Engineer: The target is an aldo/keto reductase from an unclassified Mesorhizobium, with this sequence: MTAPDKREGIGLWHEVPNREVIYDYTYDEDSLERPGIDRFDILMVHDLDIFTHGSREAFQVKIAQFFDEGGYEAMVRLREHGVAQAIGSGQNDVECSQAVANRGDFDIFLVPGRYTLLEQEALDSFLPFCDARGIGVVIGGPYNSGILATGPIEGAYYNYAKAPPEILDRVRRIQAVCERHGVRLIGAAFHFPLLHPQIIPVIPGGGSVEQMRQNVAISQVSVPDALRSDLRAAGLLHQAAPTSRPN

The starting minibinder is: MTREEEREAIKTLFRAMGYDEEDVEEFTDEYFEVKDLAKEEGVSYIIKFPKDPDDKKGGPRVTILFPKNS

Predicted starting complex, target first:
């Protein structure tokens, strides 16, 4: 299995036995400030968050254990010795990501669906927080549990549940703008987060080889800046959301 | 860093996440299996623990991304 050759730095996708999801880091010279290396290894610890541990109290215990028992120091040591070029953590919500980032010098955070074509509240505090700290962000779920991939069909999933009517309506309005520009909703959804300078461009992992191939193909879709400008003019994007690639 | 030193650092990481020694050994072995495979294949990937997303006892995920040109 191979990624298409025309995107520099995109690694080969591989499904390893007993692993359900494979993420890849999209590498190119514009995405990295480090010297031109052929390999960019990232070590991330996931699920250090409230969702995973069931309560704020349990989360606080786990974060204290991680830092007090040498977990952070081990990650720093692995980075210092070149085993990983960057260290990071994944959380289901940005509050937990900020709590972890206040305890250590991390390079990268992975969050699901917190900055997407449908949801942009991260522009108010989380993304500026990351910018101030030099932290890159990986969006693990740009399709909001599926609704931005399938479109506003009956039974579409949003945030791990069936989408409520107001979400379906908003997605229909977004889709209508996409259609006027000849762009599939899923293509607009994939590319939107990547315009923000704090977002690290990666191809999301899929649950199957076929989903992975679809994500690679979608990464190659061109989305005109005018599409996103029309979304903002229609009140469908946060005023601070980037609508064009930086020069 | 030697492979033995790396192994001890990875084990420290898993212990700090709260795994018992049996799980620490198992997950560290899996870390190296995945790392060795990625190097051999010249690919990038992320290991997700637990092995089943619905099994919270499997513990936190460790993600490694290797670019194709490693």
């Amino acid at each position: 299995m191979t990624a298409p050759d025309k995107r520099e730095g995109i690694g080969l996708w591989h499904e390893v036995p007993n692993r359900e999801v494979i993420y890849d880091y999209t590498y190119d010279e514009d995405s990295l400030e480090r010297p031109g290396i052929d390999r960019f290894d990232i070590l991330m610890v996931h699920d250090l968050d409230i969702f995973t541990h069931g309560s704020r109290e349990a989360f606080q215990v786990k974060i204290a254990q991680f830092f007090d028992e040498g977990g952070y120091e081990a990650m720093v040591r692995l980075r210092e010795h070149g085993v990983a070029q960057a260290i990071g953590s994944g959380q289901n919500d940005v509050e937990c990501s900020q709590a972890v980032a206040n305890r250590g010098d991390f390079d990268i955070f992975l969050v699901p669906g917190r900055y997407t074509l449908l949801e942009q509240e991260a522009l108010d505090s989380f993304l500026p927080f990351c910018d101030a700290r030099g932290i890159g962000v990986v969006i693990g779920g740009p399709y909001n549990s599926g609704i931005l991939a399938t479109g506003p069909i009956e039974g579409a999933y949003y945030n791990y549940a069936k989408a409520p009517p107001e979400i379906l309506d908003r997605v229909r309005r977004i889709q209508a703008v996409c259609e006027r520009h000849g762009v599939r909703l899923i293509g607009a959804a994939f590319h939107f987060p990547l315009l923000h300078p704090q977002i690290i461009p990666v191809i999301p992992g899929g649950g199957s080889v076929e989903q992975m191939r679809q994500n690679v193909a979608i990464s190659q879709v061109s989305v005109p800046d005018a599409l996103r400008s029309d979304l903002r003019a229609a009140g469908l994007l946060h005023q601070a959301a980037p609508t064009s690639r930086p020069n | 860093m030697t492979r033995e030193e790396e192994r001890e650092a990875i084990k420290t990481l898993f212990r700090a996440m709260g795994y018992d020694e049996e799980d620490v050994e198992e997950f560290t072995d899996e870390y190296f299996e995945v790392k060795d495979l990625a190097k051999e294949e010249g690919v990038s990937y992320i290991i997700k623990f637990p092995k089943d997303p619905d099994d919270k006892k499997g513990g936190p995920r460790v993600t490694i991304l290797f670019p194709k040109n490693s």

Analyst: Every structure and outcome here reflects how a prediction model sees the interface, and none is a laboratory measurement.

Engineer: The first trial is Glu6→Arg, in the binder's first helix. What happens?

Analyst: Predicted binding is greatly reduced. Glu6 rests against target Val83, whereas the arginine variant cannot be placed reliably on the target. The reversed charge or longer side chain may be responsible. The starting design remains the parent sequence.

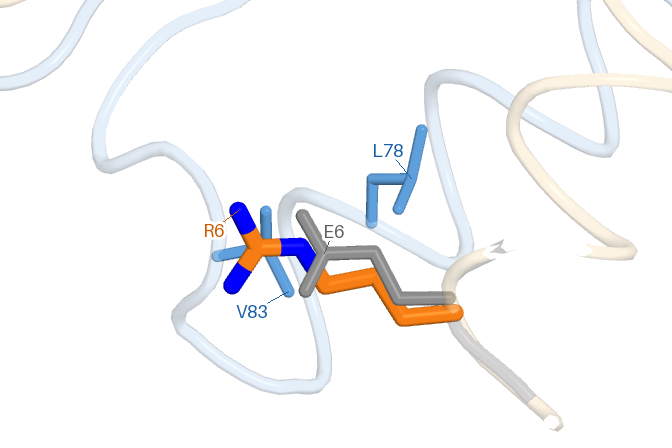
Glu6→Arg overlaid on the earlier pose, with the old side chain gray, the new one orange, and target Leu78 and Val83 blue. In every panel, a dashed line is a polar contact in that particular model; some don't hold up in repeat predictions, and the text doesn't count them.

Engineer: What about Met1→Gly, at the binder's N-terminus?

Analyst: This also sharply reduces predicted binding. Met1 lies against target Arg77, His81 and Val83, and with glycine no dependable arrangement emerges. Removing the side chain probably takes away an anchor for this end of the binder.

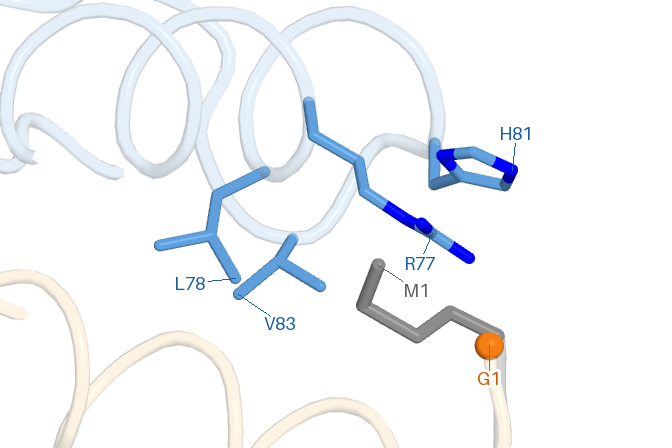
Met1→Gly overlaid on the earlier pose, with target Arg77, Leu78, His81 and Val83.

Engineer: And Arg15→Glu + Ser44→Ile, in the binder's first helix and first strand?

Analyst: Predicted binding is reduced. Position 15 only grazes target Gln65 and Glu69 with either residue. Ser44's hydrogen bond to target Asp24 gives way to isoleucine packing against target Arg34, the binder shifts, and its Phe66 leaves target Asp41. Losing the hydroxyl may matter, but the substitutions are not tested separately.

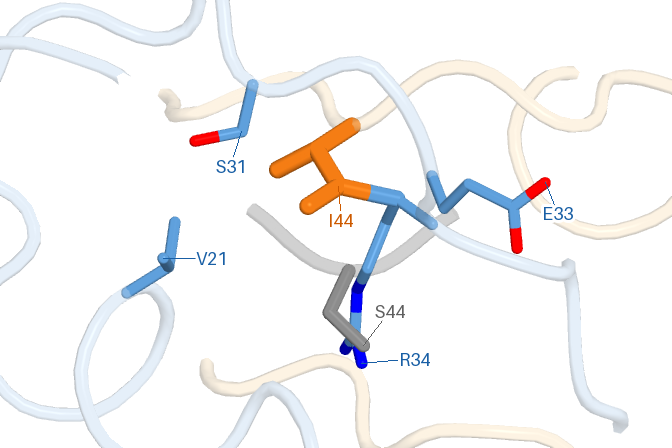
Ser44→Ile near target Val21 and Arg34, with the old binder overlaid on the new pose.

Engineer: How does Ala9→Val fare, in the binder's first helix?

Analyst: Predicted binding is essentially unchanged. Valine keeps alanine's contact with target Leu78 and adds target Ala74. Meanwhile binder Thr12 loses that same alanine and binder Met1 loses target Arg77, so the extra bulk seems only to redistribute the packing. The substitution is not kept.

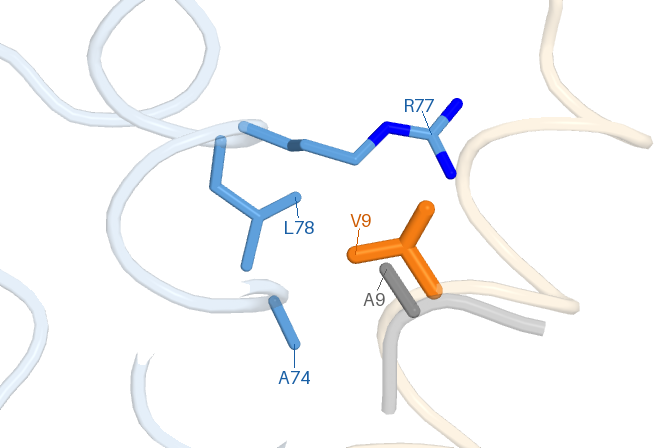
Ala9→Val beside target Ala74, Arg77 and Leu78.

Engineer: What does Ala16→Leu + Gly18→Thr do, in that helix and the following loop?

Analyst: It leaves predicted binding much reduced. Ala16 sits against target Phe66 and Glu69, and Gly18 skims target Gln65, but the variant has no trustworthy placement. Leucine may crowd a tight site, or threonine may restrict a turn that needs glycine's flexibility.

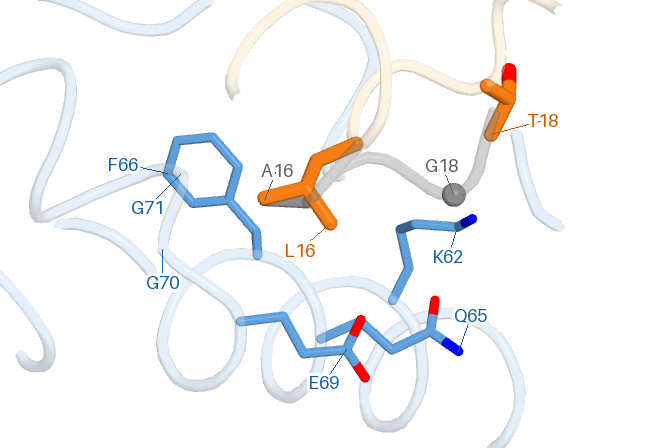
Ala16→Leu + Gly18→Thr with target Gln65, Phe66 and Glu69.

Engineer: What about Leu13→Ile, also in the first helix?

Analyst: Predicted binding is improved, and this becomes the parent sequence. Leucine contacts target Val45, Phe66, Gly71 and Met75, while isoleucine contacts target Ala74 and Met75 as the binder shifts. Isoleucine is similarly hydrophobic but branches closer to the backbone, which may let the whole binder settle more favorably.

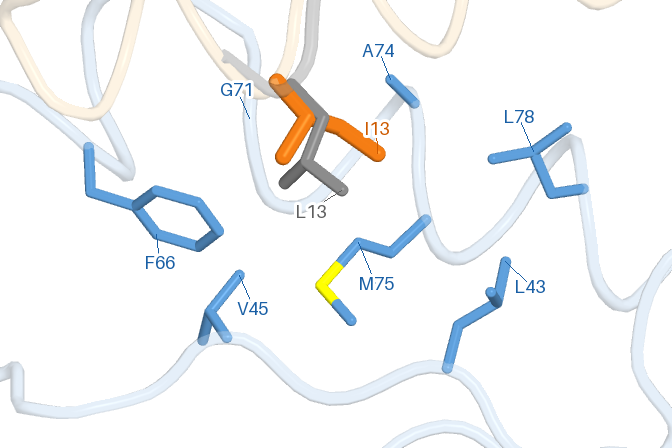
Leu13→Ile among target Val45, Phe66, Gly71, Ala74 and Met75.

Engineer: And Ile47→Glu, in the binder's first strand?

Analyst: Predicted binding stays about the same. In the new parent sequence, Ile47 forms backbone hydrogen bonds with target Ile42 and Met44, as paired strands do. Glutamate merely brushes target His46, and the binder moves. The contacts do not explain why this costs so little, and the parent sequence keeps Ile47.

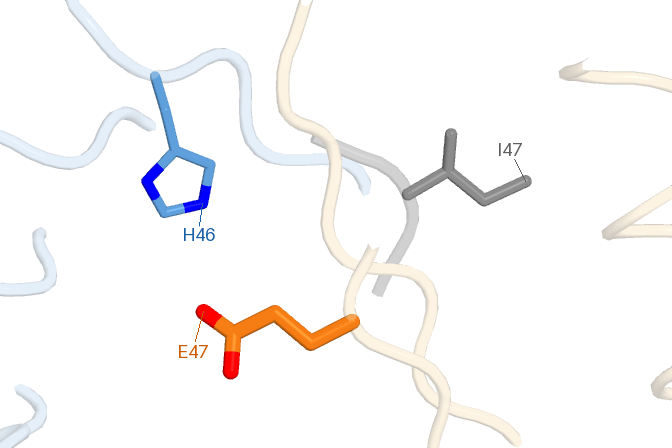
Ile47→Glu near target His46, with the old binder overlaid on the new pose.

Engineer: What comes of Val34→Ile + Lys39→Arg, in the binder's second helix?

Analyst: There is little change in predicted binding, and neither is kept. Val34's packing against target Arg19 loosens to glancing contact with target Asn18 and Arg19. Binder Lys39 hardly reaches the target's own Arg39, whereas the new arginine lies against it and forms a salt bridge with target Asp41. Repulsion between the arginines may offset that attraction.

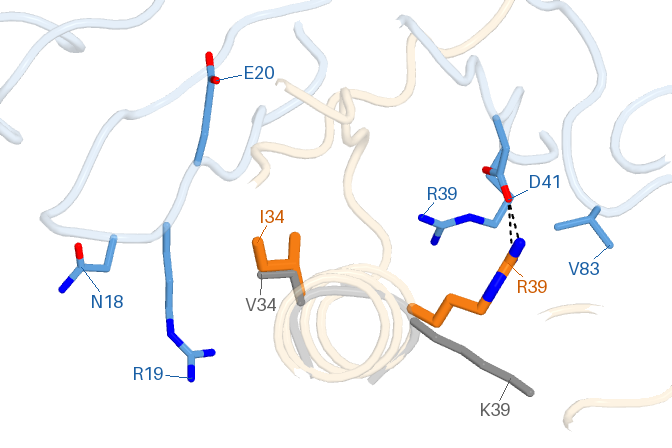
Val34→Ile + Lys39→Arg with target Asn18, Arg19, Arg39 and Asp41.

Engineer: How about Glu6→Gln + Gly18→His, in the first helix and the loop after it?

Analyst: Together they reduce predicted binding. Glutamine preserves the contact with target Val83. Where glycine skimmed target Lys62 and Gln65, histidine packs against target Gln65 and Glu69 and hydrogen-bonds to the latter. The binder shifts, and its Lys35 gains a salt bridge with target Asp41. These gains do not explain the decline; losing Glu6's charge or Gly18's flexibility might.

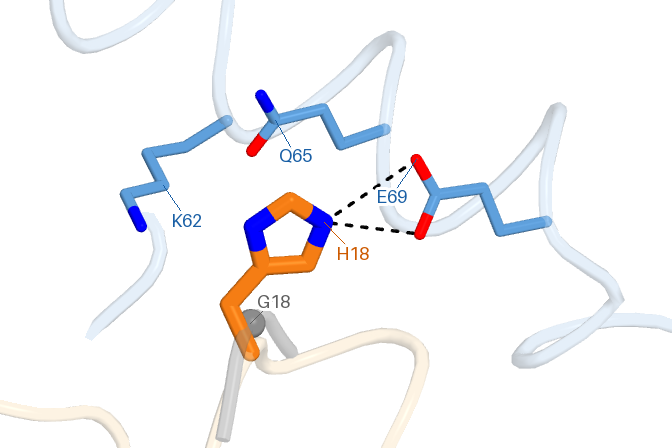
Gly18→His beside target Lys62, Gln65 and Glu69.

Engineer: What does Asn69→Asp do, in the binder's tail?

Analyst: Predicted binding is practically unchanged, so Asn69 stays. Asparagine grazes target Asp38, and aspartate grazes target Asp38 and Arg39, probably too lightly for the new charge to count.

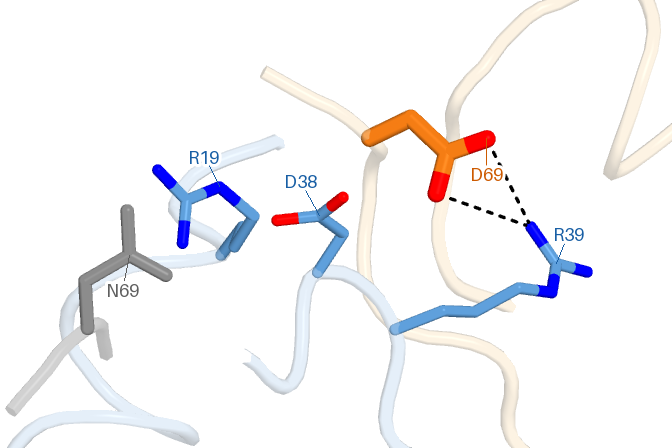
Asn69→Asp near target Asp38 and Arg39, with the old binder overlaid on the new pose.

Engineer: And Leu65→Met, in the binder's second strand?

Analyst: Here predicted binding is reduced. Leucine nestles against target Ile10, Trp13 and Ile42. Methionine instead meets target Ile22 and Ile42, with a backbone hydrogen bond to the latter, while the binder shifts and its Ile64 gains target Leu43. Branched leucine may fit this hydrophobic patch better than the more flexible methionine.

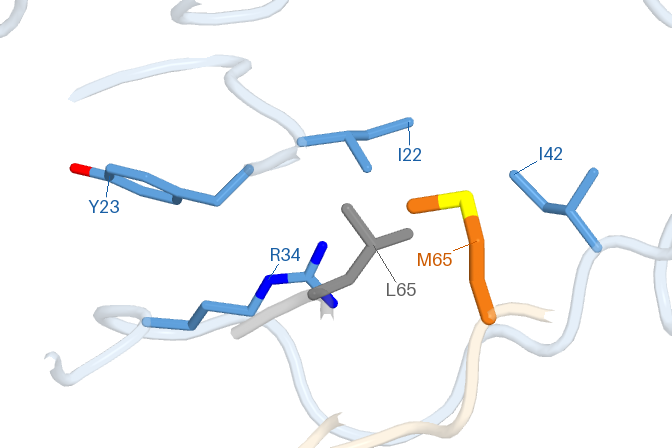
Leu65→Met near target Ile22 and Ile42, with the old binder overlaid on the new pose.

Engineer: What about Lys51→Arg, in the loop between the binder's strands?

Analyst: Predicted binding holds about level, and Lys51 stays. Lysine touches target Asp47, while arginine finds no lasting partner despite having the same charge. Binder Met17 gains contact with target Leu48, which may compensate.

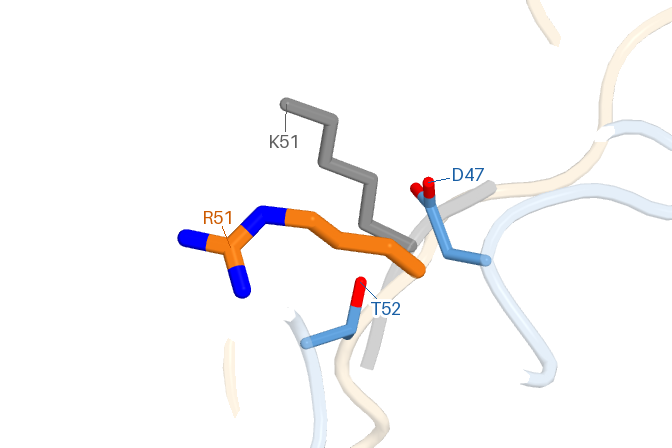
Lys51→Arg with target Asp47 and Thr52.

Engineer: How does Glu33→Gln + Val34→Leu fare, in the second helix?

Analyst: Predicted binding is roughly unchanged, and the pair is not carried forward. Glu33's salt bridge and Val34's packing, both with target Arg19, disappear without replacement, while binder Met17 again gains target Leu48. The contacts with that arginine appear dispensable.

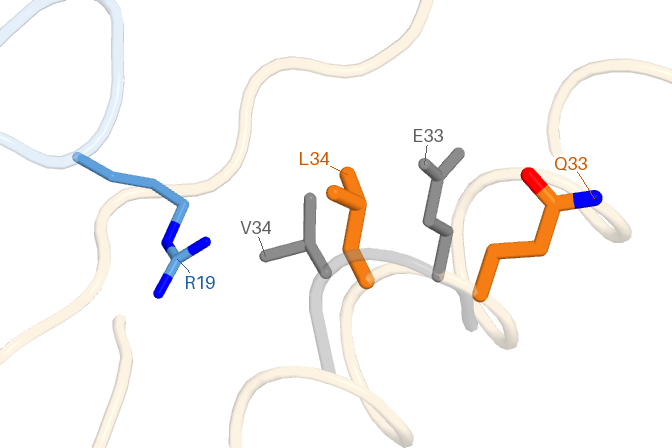
Glu33→Gln + Val34→Leu beside target Arg19.

Engineer: What happens with Ile13→Phe + Met17→Asp, in the first helix?

Analyst: Predicted binding is greatly reduced. Ile13 sits on target Ala74 and Met75, and Met17 on target Val45 and Phe66. The variant docks differently, with Phe13 against target Arg34 and Ile37, and Asp17 in a salt bridge with that arginine. The original hydrophobic surface probably cannot accommodate the large ring, the buried charge, or both.

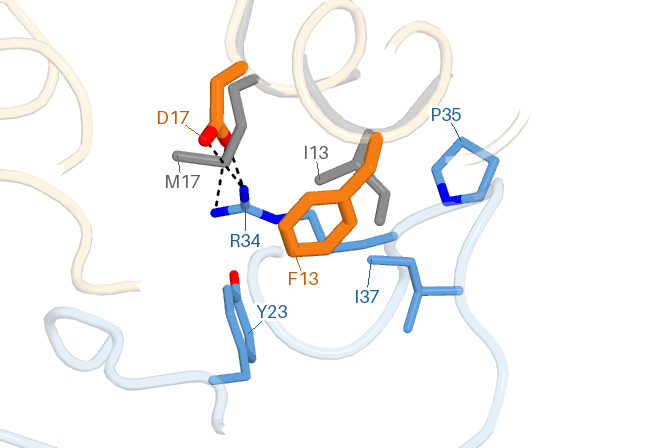
Ile13→Phe + Met17→Asp near target Arg34 and Ile37, with the old binder overlaid on the new pose.

Engineer: And Asp52→Pro + Asn69→Lys, in the loop between the strands and in the tail?

Analyst: The pair improves predicted binding and enters the parent sequence. Asp52 only brushes target Thr52 and His53, and Asn69 target Asp38; neither replacement holds a steady contact. However, the binder shifts: its Met17 gains target Leu48 and its Lys51 gains a backbone hydrogen bond to target Asp47, though its Lys39 nears the like-charged target Arg39. Proline may stiffen the loop, or a more positive binder may suit this acidic target, but neither substitution can be credited alone.

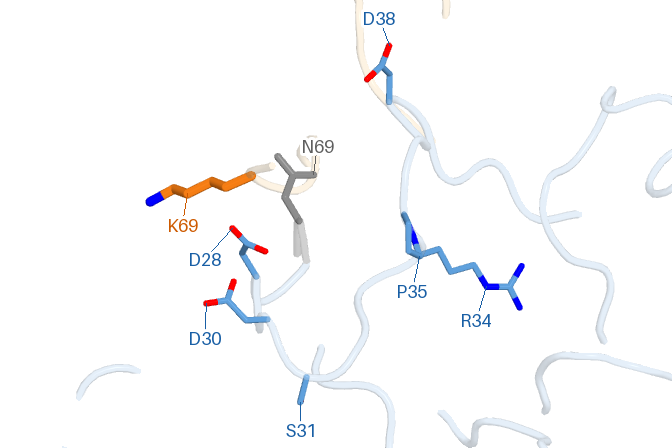
Asn69→Lys with target Asp28, Asp30, Arg34 and Asp38.

Engineer: What about Pro67→Lys + Ser70→Asn, in the binder's tail?

Analyst: Predicted binding is reduced. Pro67 has no stable partner, whereas lysine lies against target Phe40; position 70 stays free either way. The binder shifts, and its Val43 and Tyr45 lose backbone hydrogen bonds to target Arg39 and Asp41, respectively. That may outweigh the relief of separating binder Lys39 from target Arg39.

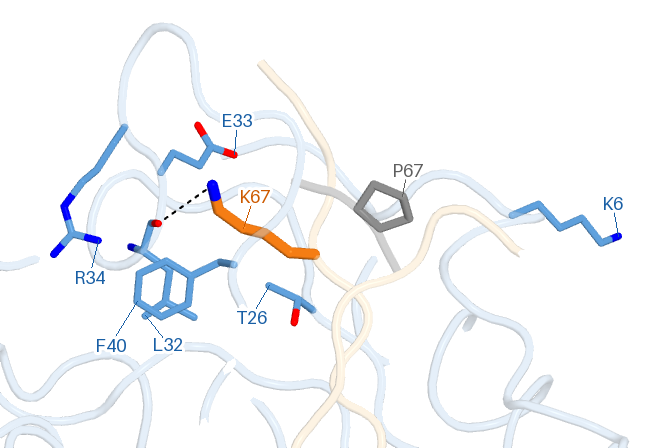
Pro67→Lys with target Leu32, Glu33 and Phe40.

Engineer: What does Ala16→Ser do, in the first helix?

Analyst: It leaves predicted binding essentially unchanged, so Ala16 stays. Serine retains the packing against target Phe66 and Glu69 and adds a backbone hydrogen bond with that phenylalanine. Binder Thr63 gains target Ile22, while binder Arg61 loses its salt bridge with target Asp47. Serine is probably small enough to fit.

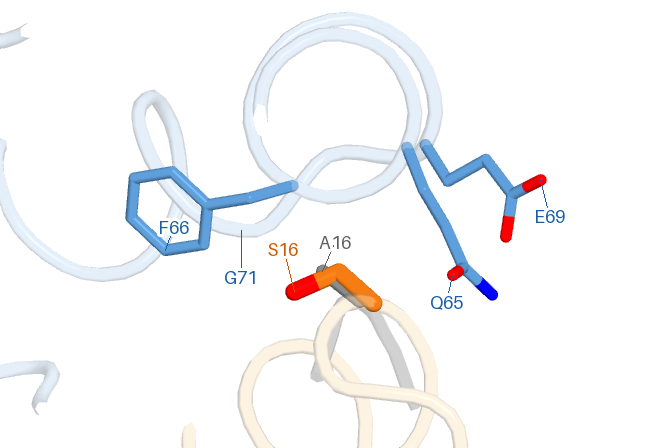
Ala16→Ser beside target Gln65, Phe66 and Glu69.

Engineer: And Thr63→Ile, in the binder's second strand?

Analyst: Predicted binding is reduced. Threonine has no persistent target contact, and isoleucine scarcely reaches target Leu110. Elsewhere, target Asp47 loses its hydrogen bond with binder Lys51 and its salt bridge with binder Arg61, although binder Lys39 also parts from target Arg39. The cost therefore seems indirect.

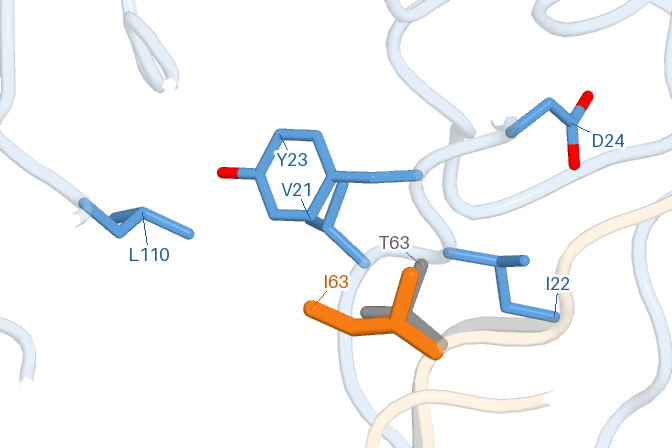
Thr63→Ile with target Ile22, Asp24 and Leu110.

Engineer: Which design comes out best overall?

Analyst: The one carrying Leu13→Ile + Asp52→Pro + Asn69→Lys. Its predicted binding is greatly improved over the start, and its interface is modelled with confidence. Its sequence is: MTREEEREAIKTIFRAMGYDEEDVEEFTDEYFEVKDLAKEEGVSYIIKFPKPPDDKKGGPRVTILFPKKS

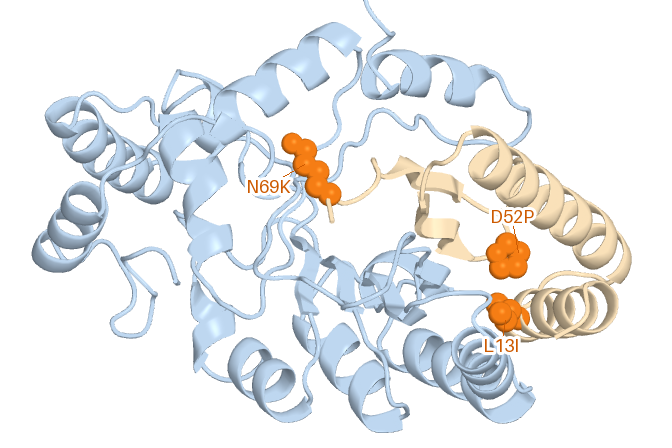
The final complex, with the target pale blue, the binder pale orange, and side chains that differ from the start as orange spheres.

Engineer: So what does this target want from a binder?

Analyst: The predictions favor a first helix with closely fitted, mostly nonpolar side chains. Binder Ile13 meets target Ala74 and Met75, and binder Met17 covers target Val45, Leu48 and Phe66. Small residues suit binder position 9, against target Leu78, and position 16, against target Phe66. Binder Met1 and Glu6 are worth preserving beside target Arg77, His81 and Val83.

They also favor a binder strand, Tyr45 through Phe49, pairing its backbone with target Ile42 through His46, although position 47 tolerates glutamate. Binder Lys51 and Arg61 engage target Asp47, while binder Leu37 and Ile64 cover target Trp13. In the binder, leucine is preferred to methionine at 65, threonine to isoleucine at 63, and Pro52 with Lys69 is favored as a pair.

The predictions argue against glycine at binder position 1, arginine at 6, and a bulky ring at 13 combined with a charge at 17. Enlarging Ala16 to leucine or replacing Gly18, Ser44 or Pro67 in the binder also looks risky, though that evidence comes only from paired substitutions. Added contacts alone do not reliably improve predicted binding, and both improvements come with a shift in how the whole binder sits.